# Fitting a nanobody to a DUF4288 protein

The surface this nanobody covered on the DUF4288 domain-containing protein from Allokutzneria combined strands bearing aromatic side chains, a charged stretch of helix and the tail at the end of the chain. A script edited the nanobody, building each design on the best so far, called the baseline. All structures and outcomes here were computed, and none came from an assay.

Target sequence: MPWFSASARYASTVECDGLSTISRSVWVFELPDTGERLWADARARALEIARRDEHGYLNADGRRVQWELIDVQTLDLLGDTVEDGREVYSEMRDPSEAELREWPARTRFDPENTPPHQTGI

Starting nanobody: QVQLQESGGGLVQAGGSLRVSCAASGRTSSINAMAWFRQAPGKEREFLAAMNLFGDEGYGDSVRGRFTISRDYAKNSVDLQLDGLRPEDTAVYYCAASNSNFLPPRPDRYDYWGQGTQVTVSS

Folding the sequences together gives this model.
Amino acid sequence: MPWFSASARYASTVECDGLSTISRSVWVFELPDTGERLWADARARALEIARRDEHGYLNADGRRVQWELIDVQTLDLLGDTVEDGREVYSEMRDPSEAELREWPARTRFDPENTPPHQTGI
Amino acid sequence: QVQLQESGGGLVQAGGSLRVSCAASGRTSSINAMAWFRQAPGKEREFLAAMNLFGDEGYGDSVRGRFTISRDYAKNSVDLQLDGLRPEDTAVYYCAASNSNFLPPRPDRYDYWGQGTQVTVSS
Repeated sequence: MPWFSASARYASTVECDGLSTISRSVWVFELPDTGERLWADARARALEIARRDEHGYLNADGRRVQWELIDVQTLDLLGDTVEDGREVYSEMRDPSEAELREWPARTRFDPENTPPHQTGI
Repeated sequence: QVQLQESGGGLVQAGGSLRVSCAASGRTSSINAMAWFRQAPGKEREFLAAMNLFGDEGYGDSVRGRFTISRDYAKNSVDLQLDGLRPEDTAVYYCAASNSNFLPPRPDRYDYWGQGTQVTVSS
């Protein structure tokens, strides 16, 4: 069965305070291969899954928190299997004007600055 | 690969308090949120509270201000303090966990479940 990845953004609002948090979620899912309908079915399924994460609750202050889906931003076909090292999400954008202006000042990127893995819930 | 074990249930008088605890073991690095639900006979599972790795707390409407979720990082456990207990709070209390930082009040959003602990409130 073909596998896909999807990414989506969500916003939380807190009663009386307004917008609190923007999040991005990335997940994978599989579908039956429906031939010509596969991409339409994958889009519909990605939206269905994304809407299931809309939810609400009361926070510690007793205020209503509501999470709402902003959009599903990406949908990618991964193939029939997801192997070790498979890219499941990527993003390309044009640099901002500030980024272009500052780029010549950089002499080297240091991948060893990669943050340590967080554990321990 | 994750095992959840509830403890601290029992019999308590109406108006009393009880603390239930949920200890996680196994591949616990895959847990980003833990929640408490309860189920009385003949009823659906009801969301009580949840907490994520960042310390965000969510509560169900029915337990407004009476129950408090907290985390013991040293024991890798999540506790629910039950105050002002009433006979209608009698139920099996379940611990649940997911790999999402969201706190949805729906049982189908949680991947791991404990066996439950009975809380009985007498009048």

Numbering is sequential along each chain, not by an antibody scheme. Every edit was in the binder's three variable loops, CDR1 to CDR3.

## Design 1

The first edits were Asn52 to Asp in CDR2 and Pro105 to Leu in CDR3. The asparagine had grazed target Ile121, and the proline had rested on target His55. Computed binding went down. The nanobody could not be placed confidently, so there were no new contacts to explain why. Losing proline's rigid ring may have loosened the loop, or the added charge may have fitted poorly.

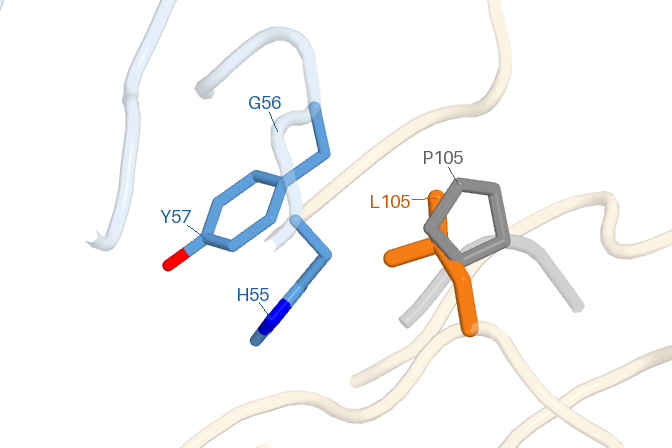
Pro105 to Leu near target His55 and Tyr57, with the old side chain gray, the new one orange and target residues blue. Each close-up shows one of several predicted models, with close polar atoms joined by dashes; the text follows the consensus of the predictions, so the two can differ.

## Design 2

Asn32 to Arg changed a CDR1 residue that had brushed target Ile121. Phe102 to Ala changed a CDR3 residue nestled among target Tyr10, Asp53, His55 and Trp67. The pair sent computed binding down and gave no reliable pose. Alanine's methyl group probably could not fill the ring's space, though the arginine may have contributed.

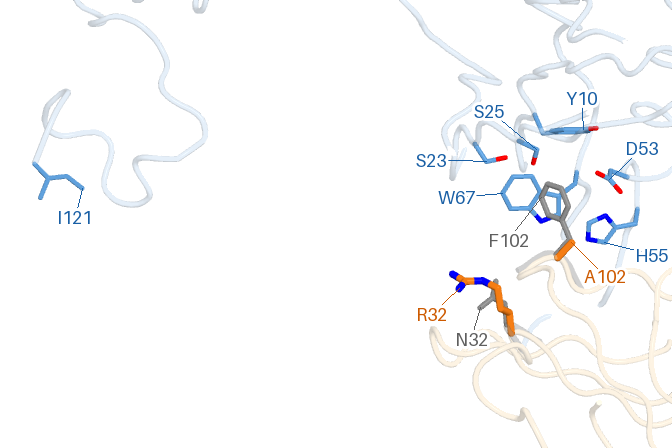
Phe102 to Ala and Asn32 to Arg, with target Tyr10, His55, Trp67 and Ile121.

## Design 3

Asn32 to Tyr came with Gly58 to Tyr in CDR2. Both original residues had made only glancing contact, the asparagine with target Ile121 and the glycine with target Tyr57 and Leu58. Computed binding went down sharply. The pose was uncertain, but two large rings may have crowded these sites: a light contact need not mean spare room.

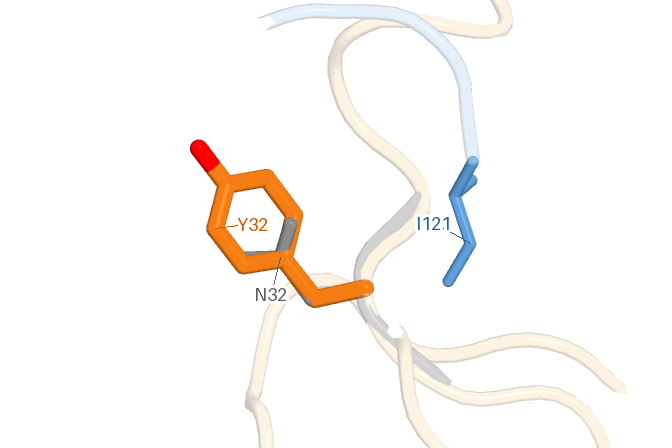
Asn32 to Tyr, laid onto the baseline pose beside target Ile121.

## Design 4

This design combined Tyr59 to Ile in CDR2 with Phe102 to Val. The tyrosine had packed against target Asn59 and shared a backbone hydrogen bond with target Leu58, while the phenylalanine had met the target's aromatic cluster. Computed binding went far down, with no dependable pose. Both replacements branch close to the backbone and probably lacked the reach of the rings.

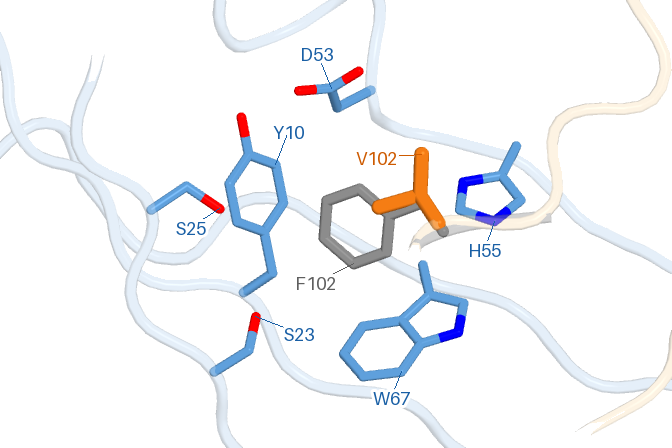
Phe102 to Val, laid onto the baseline pose among target Tyr10, His55 and Trp67.

## Design 5

Next came Glu57 to Tyr, at a CDR2 position lying against target Ala60, and Phe102 to His, beside target His55 and Trp67. Together they drove computed binding steeply down. No contacts could be trusted. Histidine is aromatic but smaller and more polar than phenylalanine, so it may have filled the site poorly, although neither edit was tested alone.

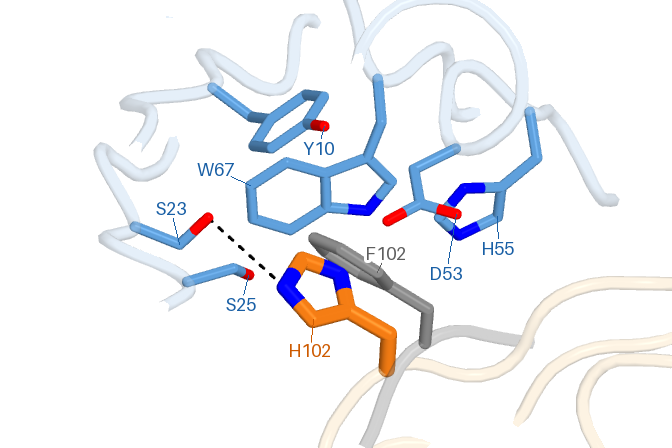
Phe102 to His, with target Tyr10, Asp53, His55 and Trp67.

## Design 6

Phe102 to Val returned at the aromatic cluster, now with Arg109 to Asn in CDR3. The arginine had formed a salt bridge with target Asp53. Computed binding went down, and no clear pose emerged. Giving up both ring packing and a charge pair was a plausible cause.

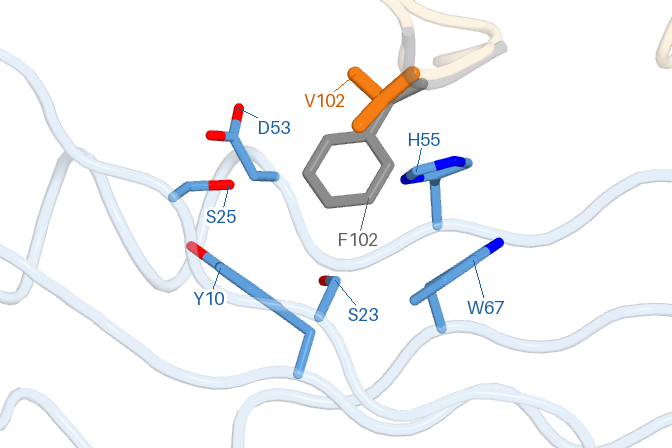
Phe102 to Val, with target Asp53, His55 and Trp67.

## Design 7

Gly58 to Glu, near target Tyr57 and Leu58, accompanied Leu103 to Phe in CDR3. The leucine had leaned on target Tyr57 and hydrogen-bonded through its backbone to target His55. Computed binding went down a long way. Without a settled pose the cause stayed unclear, but either larger side chain could have crowded that target strand.

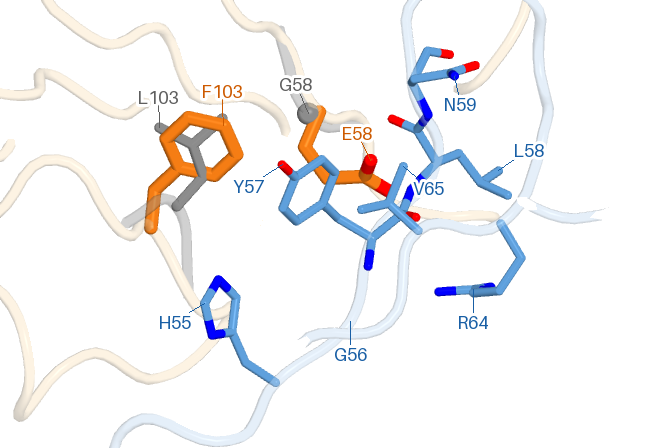
Gly58 to Glu and Leu103 to Phe, laid onto the baseline pose near target His55, Tyr57 and Leu58.

## Design 8

Pro104 to Ser and Pro105 to Arg replaced neighbouring CDR3 residues that had both touched target His55. Computed binding went down heavily, leaving the nanobody's placement in doubt. The flexible, polar replacements may have offered the histidine less nonpolar surface or changed the loop's shape.

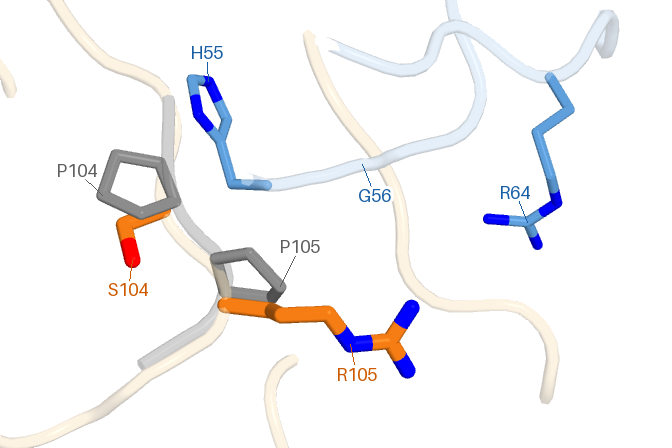
Pro104 to Ser and Pro105 to Arg, with target His55, Gly56 and Arg64.

## Design 9

The edits were Leu53 to Ile in CDR2 and Phe102 to Tyr. The leucine had lain against target Gln118 and Ile121, and the phenylalanine against target Tyr10, Asp53, His55 and Trp67. Computed binding went up, and both edits entered the baseline.

Binder Ile53 kept the leucine's contacts and added target Gly120. Binder Tyr102 hydrogen-bonded to target Ser23 and Ser25 and packed against Ser23, His55 and Trp67, though no longer against Tyr10 or Asp53. Tyrosine seemed to suit this mixed site, with a ring for the aromatics and a hydroxyl for the serines, but either edit could have supplied the gain.

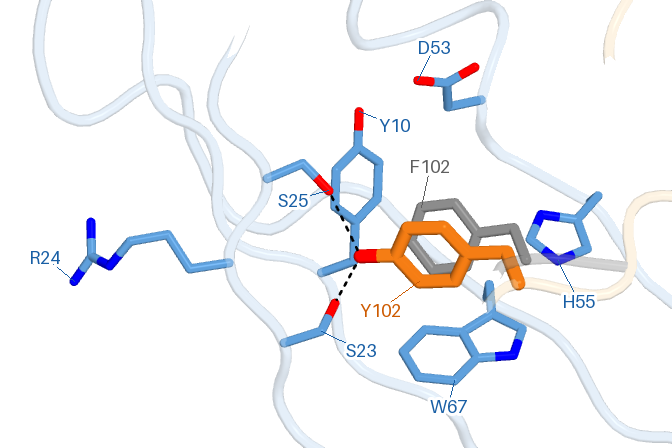
Phe102 to Tyr, with target Ser23, Ser25, His55 and Trp67.

## Design 10

Tyr59 to Gly was paired with Leu103 to Phe. In the new baseline, the tyrosine lay along target Leu58 and Asn59, and the leucine against target Tyr57. Computed binding went far down, and the pose was unresolved. Glycine removed the side chain and may have loosened the backbone pairing, while phenylalanine again may have been too bulky.

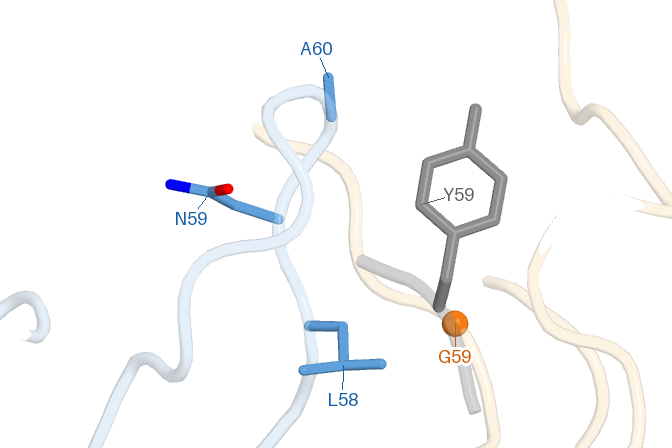
Tyr59 to Gly, with target Leu58, Asn59 and Ala60.

## Design 11

Phe54 to Trp altered a CDR2 residue with no consistent target contact, and Leu103 to Thr altered the partner of target Tyr57. These edits took computed binding sharply down, with no trustworthy pose. Threonine may have been too short and polar to cover the target's ring, though an effect of the tryptophan could not be excluded.

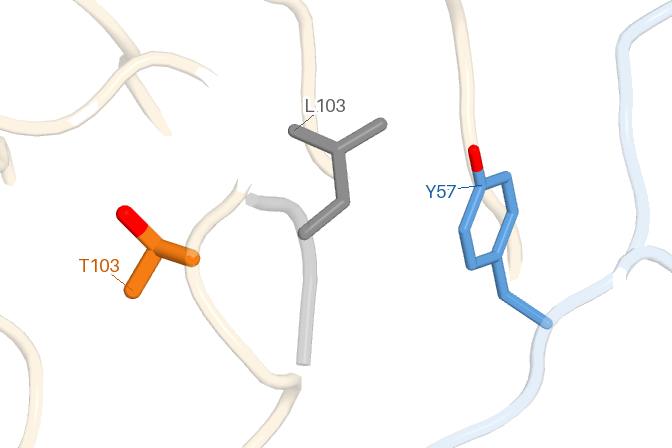
Leu103 to Thr beside target Tyr57.

## Design 12

Here Phe54 to Tyr joined Tyr59 to Arg. Only the latter position had held steady contacts, with target Leu58 and Asn59. Once more computed binding went steeply down. No firm pose was available, but a flexible, charged arginine was plausibly a poor substitute for a flat ring.

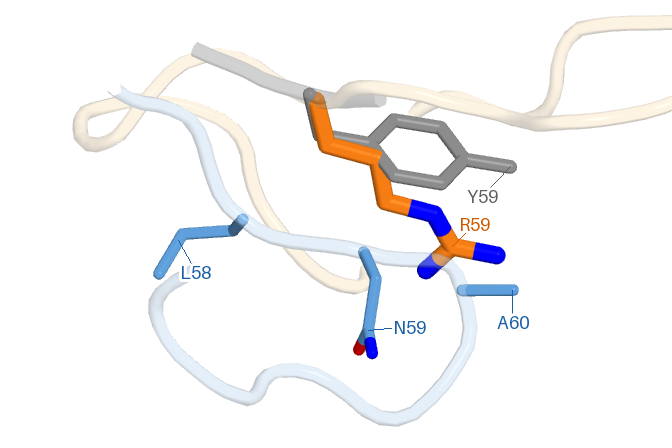
Tyr59 to Arg, with target Leu58, Asn59 and Ala60.

## Design 13

This design made Ser29 to Asn in CDR1 and Arg106 to Tyr in CDR3. The serine had skimmed target His117, Gln118 and Gly120. The arginine had packed against target Arg52 and hydrogen-bonded to its backbone, bringing two positive charges close. Computed binding stayed about level, so neither edit was kept.

Binder Asn29 made a backbone hydrogen bond to target Thr119. Binder Tyr106 hydrogen-bonded to the backbone of target Glu54 and rested on His55. The contacts gained and lost may have roughly cancelled.

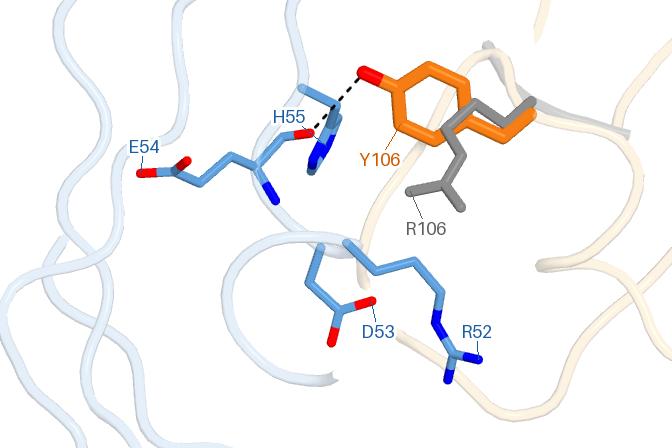
Arg106 to Tyr, with target Arg52, Asp53, Glu54 and His55.

## Design 14

Thr28 to Asn changed a CDR1 residue just within reach of target Gly120, while Tyr59 to Asn changed the one paired with target Leu58. Computed binding went down by a wide margin, with no convincing pose. Every replacement of binder Tyr59 had accompanied a large drop, suggesting that its ring mattered, although each came with a second edit.

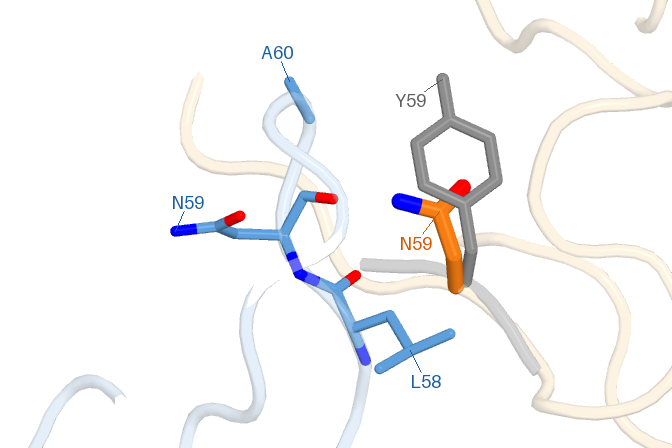
Tyr59 to Asn, laid onto the baseline pose beside target Leu58, Asn59 and Ala60.

## Design 15

Asn32 to Ser and Pro105 to Tyr revisited the faint contact with target Ile121 and the packing against target His55, respectively. Computed binding went far down. The new contacts could not be determined, but the result fitted the idea that this proline helped shape CDR3.

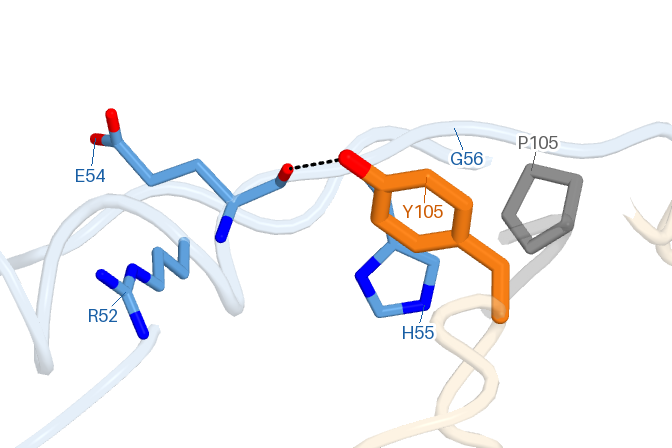
Pro105 to Tyr, with target Arg52, Glu54, His55 and Gly56.

## Design 16

Ser30 to Gly in CDR1 came with Pro104 to Phe. The serine had no lasting target contact, and the proline had sat against target His55. Computed binding went up greatly, and both edits were kept.

Binder Gly30 still had no steady partner, whereas Phe104 packed against target Asp53 as well as His55. The broader ring probably covered more of this patch, though glycine could also have helped by letting CDR1 settle against the target's tail.

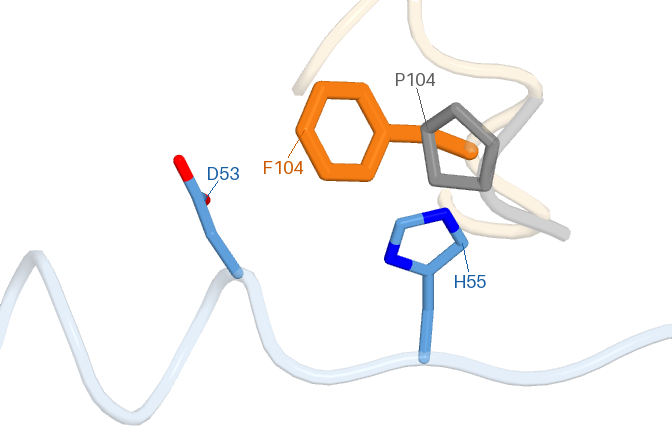
Pro104 to Phe, with target Asp53 and His55.

## The best design

Design 16 was the best overall, carrying Ser30 to Gly, Leu53 to Ile, Phe102 to Tyr and Pro104 to Phe. Its computed binding was far above that of the starting nanobody, and its interface was predicted with moderate confidence.

Final sequence: QVQLQESGGGLVQAGGSLRVSCAASGRTSGINAMAWFRQAPGKEREFLAAMNIFGDEGYGDSVRGRFTISRDYAKNSVDLQLDGLRPEDTAVYYCAASNSNYLFPRPDRYDYWGQGTQVTVSS

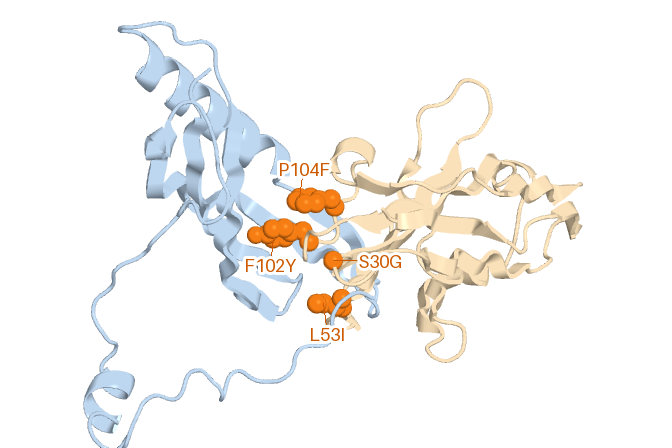
The final complex, with the target pale blue, the binder pale orange and side chains that differ from the start as orange spheres.

## What this target wants from a binder

In CDR3, the predictions favored a large ring at 102, best as tyrosine reaching target Ser23 and Ser25, followed by leucine at 103 against target Tyr57, and phenylalanine at 104 and proline at 105 against target His55. Binder Arg106 and Arg109 both formed salt bridges with target Asp53 in the final model, though 106 appeared to tolerate tyrosine.

Along target Leu58 and Asn59, the models favored keeping binder Tyr59 and its small neighbour Gly58, with binder Asp61 pairing with target Arg64. At the tail, target Ile121 sat against the binder's hydrophobic Ile31, Met34, Ile53 and Val78, while binder Arg71 and the backbone of CDR1 supplied hydrogen bonds.

The predictions disfavored designs with smaller residues at binder position 102, bulk at 58, or replacements for binder Asn32, Tyr59, Leu103 or Pro105. Because every edit came in a pair, these preferences at single positions remained inferences.